Side-chain edits in an antibody Fv against TusA

The target is the bacterial sulfurtransferase TusA.

Target sequence: MKIDQTIDIEKEHRSMKIDQTIDCIGVFCPMPIIKTKLALDVMKSGEVLEILADDAGFEKDLPAWCSSSGEKFIEIKKEGSTIKGYVMKK

Starting Fv, numbered sequentially along each chain: VH: EVQLVQSGAEVKKPGESLKISCKGSGYSFARYAIGWVRQMPGKGLEWMGIIDPDLGLTRYSPSFQGQVTISADKSISTAYLQWSSLKASDTAMYYCARIGVELDDFDVIDYWGQGTLVTVSS VL: QSVLTQPPSVSGAPGQRVTISCTGSSSNIGAGKDVHWYQQLPGTAPKLLIYGNNKRPSGVPDRFSGSKSGTSASLAITGLQSEDEADYYCQSNDKSVGTTVFGGGTKLTVL

The predicted pose of the binder on its target:
């Protein structure tokens, strides 16, 4: 159980399986949110969508949309100018 | 059969307010952005701005920021374009536009309204 | 002036090939993802002609084609017909403006 803490940490880092990724780099508000809605429409409950964006508004818009729509917001990660959003299909 | 049906032609005087409408049917209205395009007489197409009807998120072309208001009422599948004080230079045809989404293609206009002619003259 | 530059007019005889250019920059076509084309027949609303640089929606004949290279795009029309007489507009995103933009438009006359 506690023999390999490194393995447990790596499993924790990989616990979120990404089922689909959409690329919204260079796409302006509100289109990253529109694309997110449409991608989730064809996904199964429990699947995780990753959204890549660089429009600054996406960071606030995604959680707001999830709250309004009932889709499960997971997190936002920022890597340079790229904003990575994670949403689970309910 | 996706349709965008716009309100009828308007004849106005400078300084008057105006709100024109674009009603979408045949699709899930709140799932698609609506854009507005101006075409002045004898001139080309000009992008004015866009709205996500679901959240009311807007983005204006810089030339139109502060000059018009784009809004939507998703409960009646309608987007709006409005002026608080019309100018003669606002005389133009105004089109609403649905932004289509293929997975690999963004910002393409797949359906256009029939246009609303606005004439502003003394 | 338009961020995307198109010739104001082009002309051709029936059966000929014409091309319409759409010249941009590194802030749009060179940096934008795609170019789309619209046809506006006299007295009508525009309609989608070419999307995603070179894709035709259903109902658009294969004599219409699009291409993109560098910072420019091109619409080609072969087998020119009188019904092709219209205005043609390109569209792409521009990073500097921060929104989508249209070209200035090209009037095609069929002789």
């Amino acid at each position: 159980m506690k023999i390999d803490q490194t393995i447990d940490i790596e499993k924790e880092h990989r616990s979120m399986k990404i089922d689909q990724t959409i690329d919204c780099i260079g796409v302006f508000c509100p289109m990253p949110i529109i694309k997110t809605k449409l991608a989730l429409d064809v996904m199964k409950s429990g699947e995780v969508l990753e959204i890549l964006a660089d429009d600054a508004g996406f960071e606030k818009d995604l959680p707001a949309w999830c709250s309004s729509s009932g889709e499960k917001f997971i997190e936002i990660k920022k890597e340079g100018s790229t904003i990575k959003g994670y949403v689970m299909k309910k | 059969e996706v349709q965008l049906v716009q309100s009828g032609a308007e004849v106005k005087k400078p300084g008057e307010s105006l709100k024109i409408s674009c009603k979408g049917s045949g699709y899930s209205f709140a799932r698609y952005a609506i854009g507005w395009v101006r075409q002045m007489p004898g001139k080309g197409l000009e992008w004015m701005g866009i709205i996500d009807p679901d959240l009311g998120l807007t983005r204006y072309s810089p030339s139109f920021q502060g000059q018009v208001t784009i809004s939507a009422d998703k409960s009646i599948s309608t987007a709006y374009l409005q002026w608080s004080s019309l100018k003669a230079s606002d005389t133009a045809m105004y089109y609403c536009a649905r932004i289509g989404v293929e997975l690999d293609d963004f910002d393409v206009i797949d359906y256009w309204g029939q246009g609303t002619l606005v004439t502003v003259s003394s | 002036q338009s961020v995307l530059t198109q010739p104001p007019s082009v002309s051709g005889a029936p059966g000929q090939r014409v091309t319409i250019s759409c010249t941009g920059s590194s802030s749009n076509i060179g940096a934008g993802k795609d170019v789309h084309w619209y046809q506006q027949l006299p007295g009508t609303a525009p309609k989608l002609l070419i999307y995603g640089n070179n894709k035709r929606p259903s109902g658009v004949p294969d004599r219409f084609s699009g291409s993109k290279s560098g910072t420019s795009a091109s619409l080609a029309i072969t087998g020119l017909q009188s019904e092709d007489e219209a205005d043609y507009y390109c569209q792409s995103n521009d990073k500097s403006v921060g929104t989508t933009v249209f070209g200035g438009g090209t009037k095609l006359t069929v002789l």

Every structure and every effect on binding described here is computed, and none has been measured experimentally.

Design 1. The edit I50→Y, in heavy-chain CDR-H2, replaces an isoleucine that rests against target P30. Relative to the starting Fv, the modelled interaction gets much weaker. No reliable pose emerges, so the new contacts are unknown, but a rigid aromatic ring may be too bulky for this site.

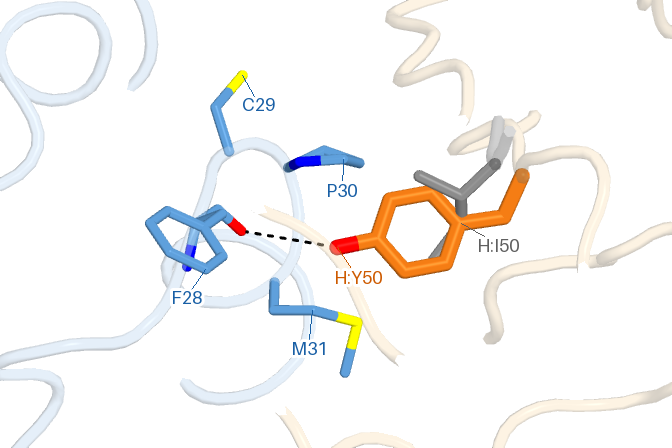
Heavy-chain I50→Y, with the old side chain in gray, the new one in orange, and target F28, C29, P30 and M31 in blue. Each close-up shows one of several predicted models, with close polar atoms joined by dashes; the text follows the consensus of the predictions, so the two can differ.

Design 2. Heavy-chain I50→Q puts a polar amide in place of the same isoleucine on target P30. The predicted effect is strongly negative, and the starting Fv remains the running best. The pose is again uncertain. Tyrosine and glutamine both carry polar groups, which may be costly to bury beside a proline.

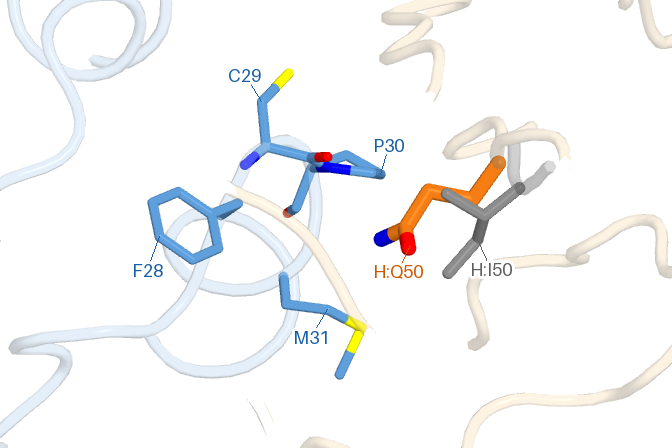
Heavy-chain I50→Q, shown with target F28, C29, P30 and M31.

Design 3. In CDR-H3, heavy-chain D107→L replaces an aspartate that only grazes target M31. The edit is predicted to be harmful and is dropped. Leucine does pack against M31, but heavy-chain F106 loses target K35 and light-chain N93 loses target F28. The local gain seems to come at the expense of the surrounding fit.

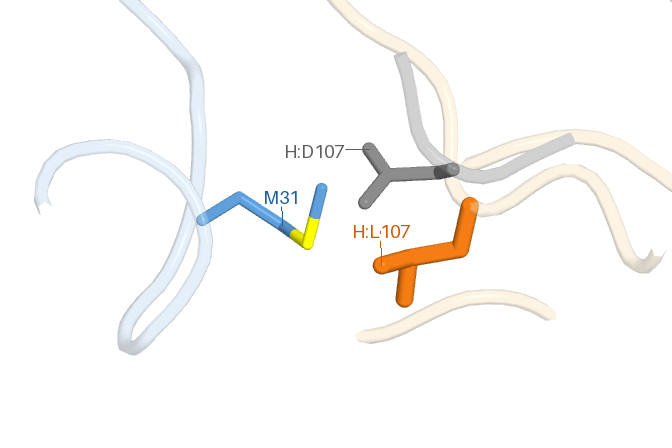
Heavy-chain D107→L beside target M31.

Design 4. Heavy-chain D107→M substitutes a more flexible hydrophobic residue for that aspartate at the edge of target M31. The modelled interaction weakens, leaving the running best unchanged. Methionine makes no more contact than aspartate did, so the contacts do not explain the loss.

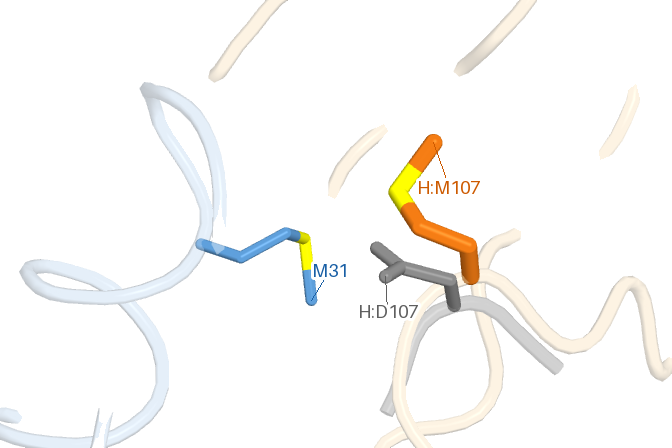
Heavy-chain D107→M beside target M31.

Design 5. Light-chain K33→L, in CDR-L1, replaces a lysine in marginal contact with target I25. It is predicted to be beneficial, and this design becomes the running best. Leucine settles against target G26. Elsewhere, light-chain K95 gains a salt bridge to target D54 and heavy-chain D105 a backbone hydrogen bond to target K35, while heavy-chain L57 leaves target D61. A compact nonpolar side chain probably lies more easily than lysine against the backbone that glycine leaves exposed.

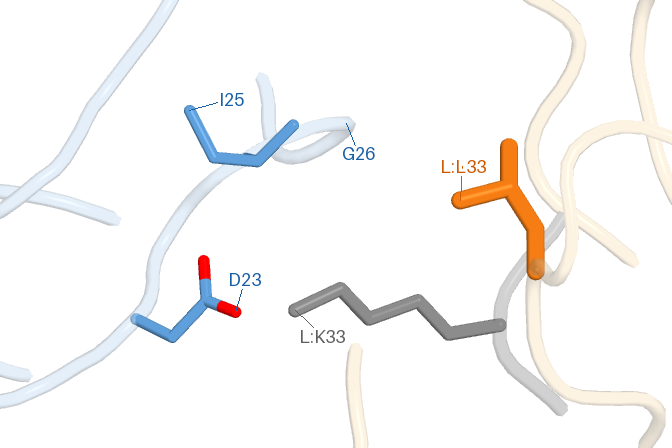
Light-chain K33→L with target D23, I25 and G26.

Design 6. Two heavy-chain edits are combined, I50→M and D52→W. In the running best, I50 touches target P30 and M31, while D52 touches target P30 and I34 and forms a salt bridge with target K37. The pair is predicted to be neutral and is not kept. Methionine preserves the isoleucine's contacts, and tryptophan spreads over target P30, I33, I34 and W65. However, K37 loses its salt bridges to both heavy-chain D52 and D54, and now lies near the like charge of heavy-chain R31. Added packing may offset poorer electrostatics.

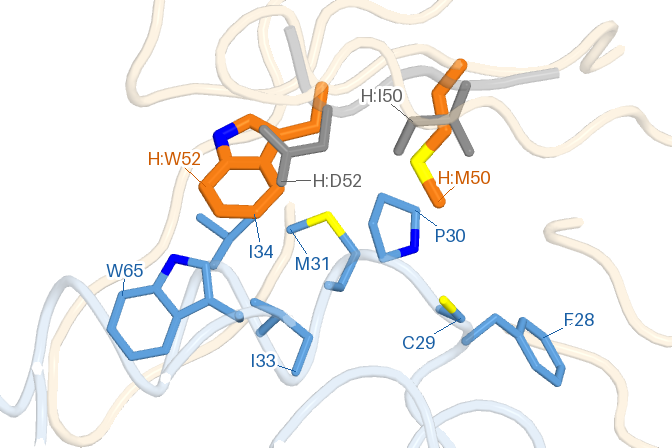
Heavy-chain I50→M and D52→W with target residues including P30, M31, I33, I34 and W65.

Design 7. Heavy-chain D107→A trims the aspartate bordering target M31 to a methyl group. The predicted effect is negative, so aspartate stays. Alanine has no persistent contact with the target. Since small and large nonpolar replacements all fare worse, the aspartate may help to hold CDR-H3 in shape.

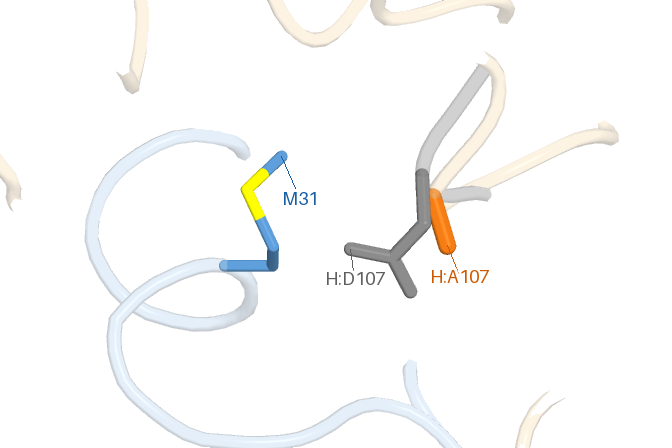
Heavy-chain D107→A, shown with target M31.

Design 8. Heavy-chain L55→F and L103→E are made together. L55 lies against target W65, whereas L103 only brushes target I22 and K35. The modelled interaction gets much stronger, and both edits enter the running best. Phenylalanine covers target A64, W65 and S68, while glutamate finds no steady partner. Other contacts shift in both directions, with heavy-chain L57 gaining target C29 and D61 and heavy-chain R59 losing target F28, for example. The broad ring on the target helix is a plausible cause, although neither edit is tested alone.

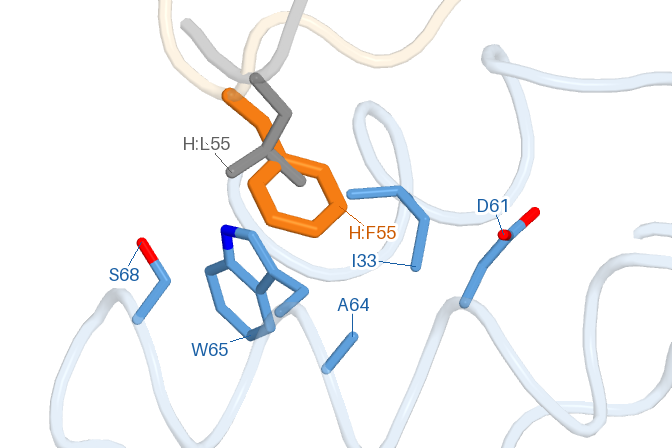
Heavy-chain L55→F with target I33, D61, A64, W65 and S68.

Design 9. Heavy-chain V101→F enlarges a CDR-H3 residue that sits on target L38. The edit is predicted to be harmless but no improvement, and valine is retained. Phenylalanine packs against L38 alone, suggesting that valine already covers the useful surface.

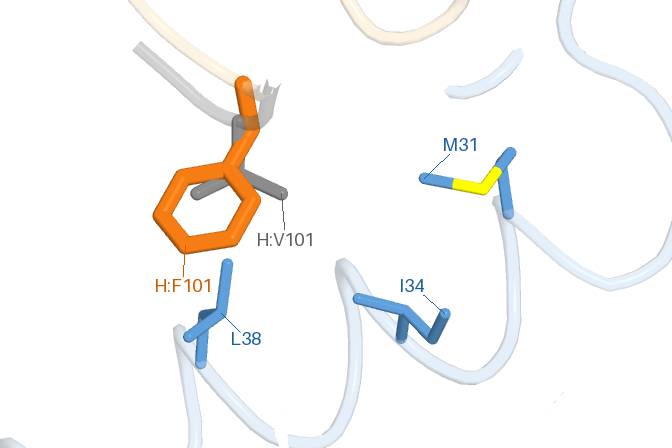
Heavy-chain V101→F with target M31, I34 and L38.

Design 10. In CDR-L3, light-chain T99→I replaces a threonine that scarcely reaches target F28. The modelled interaction is essentially unchanged, and the running best stands. Isoleucine likewise only skims F28, although heavy-chain F106 picks up target V27. The position appears too peripheral for extra hydrophobicity to matter.

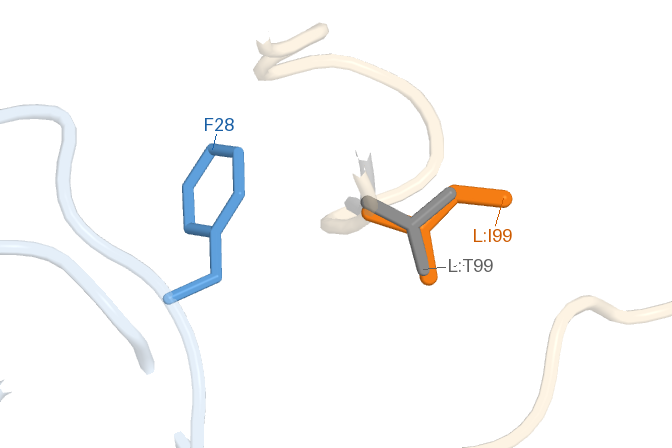
Light-chain T99→I near target F28.

Design 11. Heavy-chain D105→L replaces a CDR-H3 aspartate that has no stable target contact in the running best. The predicted effect is positive, and the edit is carried forward. Leucine has no stable contact either, so direct packing cannot account for the gain. An influence on the loop's conformation or net charge is possible.

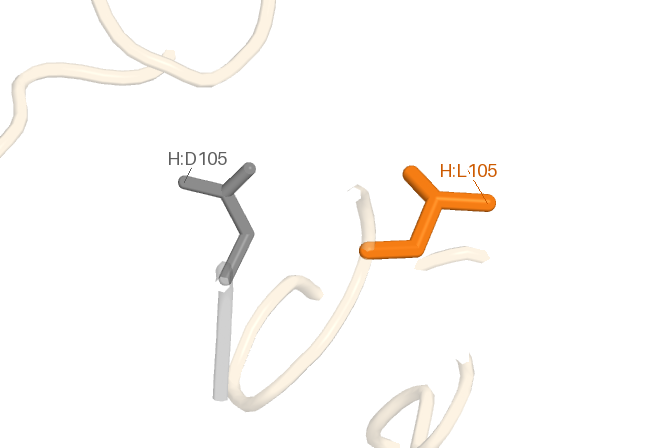
Heavy-chain D105→L, with the old binder superimposed on the new pose and no target residue close enough to draw.

Design 12. Light-chain G98→I adds a branched side chain where glycine makes only glancing contact with target F28. This is predicted to be neutral, and glycine remains. Isoleucine packs against target F28 and D55, but the benefit may be cancelled by crowding a charged group or restricting the loop's backbone.

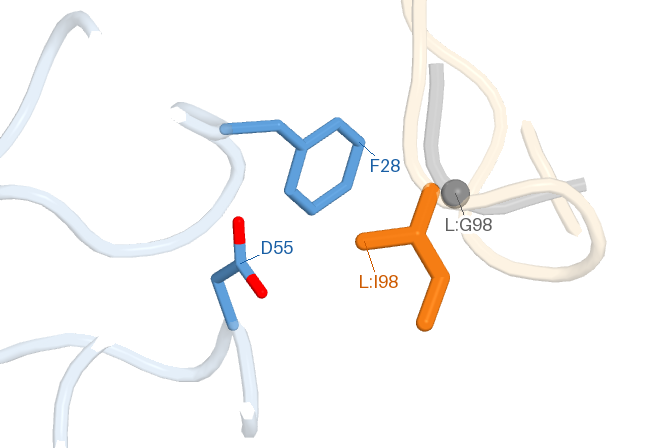
Light-chain G98→I with target F28 and D55.

Design 13. Heavy-chain F106→I is paired with light-chain N93→D. F106 lies on target M31 and K35, while N93 touches target F28 and hydrogen-bonds to the backbone of target G26. The combination is predicted to be deleterious and is set aside. Isoleucine keeps K35 but loses M31, and aspartate keeps F28 but loses the hydrogen bond, perhaps because it lacks asparagine's amide donor. Either loss could be responsible.

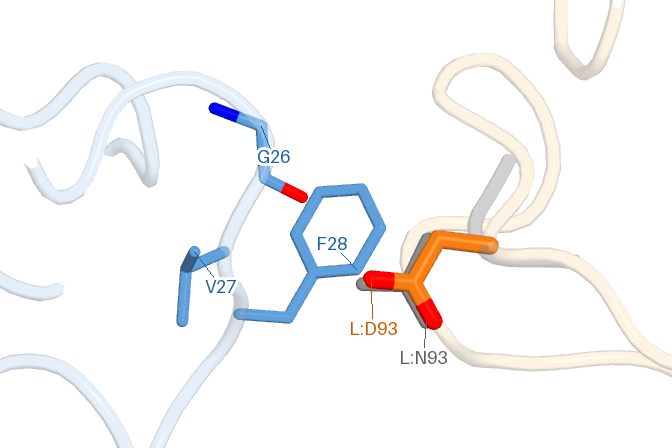
Light-chain N93→D with target G26, V27 and F28.

Design 14. Heavy-chain D52→S accompanies light-chain N93→D. D52 contacts target P30 and I34 and pairs with target K37, and N93 engages target G26 and F28. The modelled interaction gets weaker, and neither edit is adopted. Serine retains only P30, both salt bridges to K37 disappear, and the hydrogen bond to G26 is again absent. Heavy-chain F55 also shifts from target A64 and S68 toward I33, I34 and K37. The lost polar contacts are a likely cause, but although N93→D recurs here, its share is not isolated.

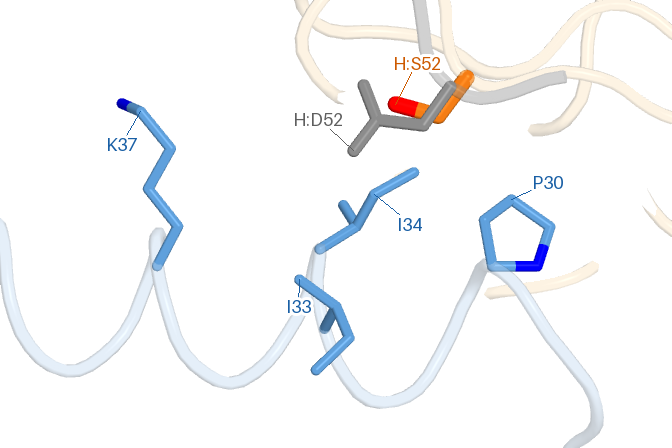
Heavy-chain D52→S with target P30, I33, I34 and K37.

Design 15. Heavy-chain L57→V shortens a CDR-H2 side chain that meets target C29, P30 and D61. The predicted effect is negligible, and leucine is kept. Valine holds C29 and P30 but no longer reaches D61. Small rearrangements may compensate, including new packing of heavy-chain D107 against target V27 and M31.

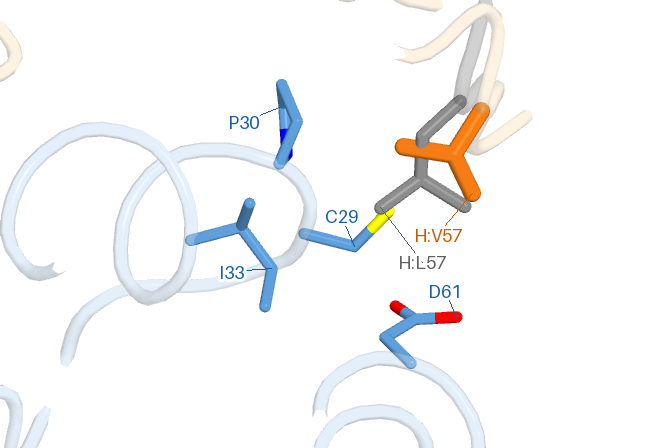
Heavy-chain L57→V with target C29, P30, I33 and D61.

The best design overall is design 11, which carries light-chain K33→L and heavy-chain L55→F, L103→E and D105→L. Its interface is modelled with confidence, and its predicted interaction is much stronger than that of the starting Fv.

Final sequence: VH: EVQLVQSGAEVKKPGESLKISCKGSGYSFARYAIGWVRQMPGKGLEWMGIIDPDFGLTRYSPSFQGQVTISADKSISTAYLQWSSLKASDTAMYYCARIGVEEDLFDVIDYWGQGTLVTVSS VL: QSVLTQPPSVSGAPGQRVTISCTGSSSNIGAGLDVHWYQQLPGTAPKLLIYGNNKRPSGVPDRFSGSKSGTSASLAITGLQSEDEADYYCQSNDKSVGTTVFGGGTKLTVL

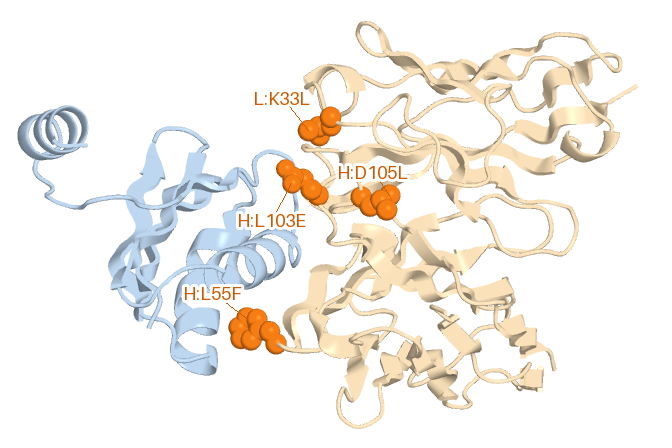
The final complex, with the target in pale blue, the binder in pale orange, and side chains that differ from the start as orange spheres.

Against TusA, the predictions favor nonpolar packing over the target loop from G26 to P30 and the adjacent helices. In the heavy chain, this means an aliphatic residue at 50 on target P30, leucine or valine at 57 on target C29 and P30, I99 and F106 on target M31, and a residue at 101 that need be no larger than valine to cover target L38. The largest predicted gain comes with an aromatic ring at heavy-chain 55, against target A64, W65 and S68, introduced together with glutamate at heavy-chain 103. Leucine is preferred to the original charged residue at light-chain 33, beside target G26, and at heavy-chain 105.

The favored design also keeps a set of matched polar contacts. Heavy-chain D52 and D54 pair with target K37, heavy-chain R31 with target D41, heavy-chain R59 with target D55, and light-chain K95 with target D54, while light-chain N93 bonds to the backbone of target G26. The predictions argue against tyrosine or glutamine at heavy-chain 50, nonpolar replacements for heavy-chain D107, and aspartate at light-chain 93 combined with a smaller residue at heavy-chain 52 or 106. Extra hydrophobic bulk at heavy-chain 101 or light-chain 98 or 99 is tolerated but brings no predicted benefit.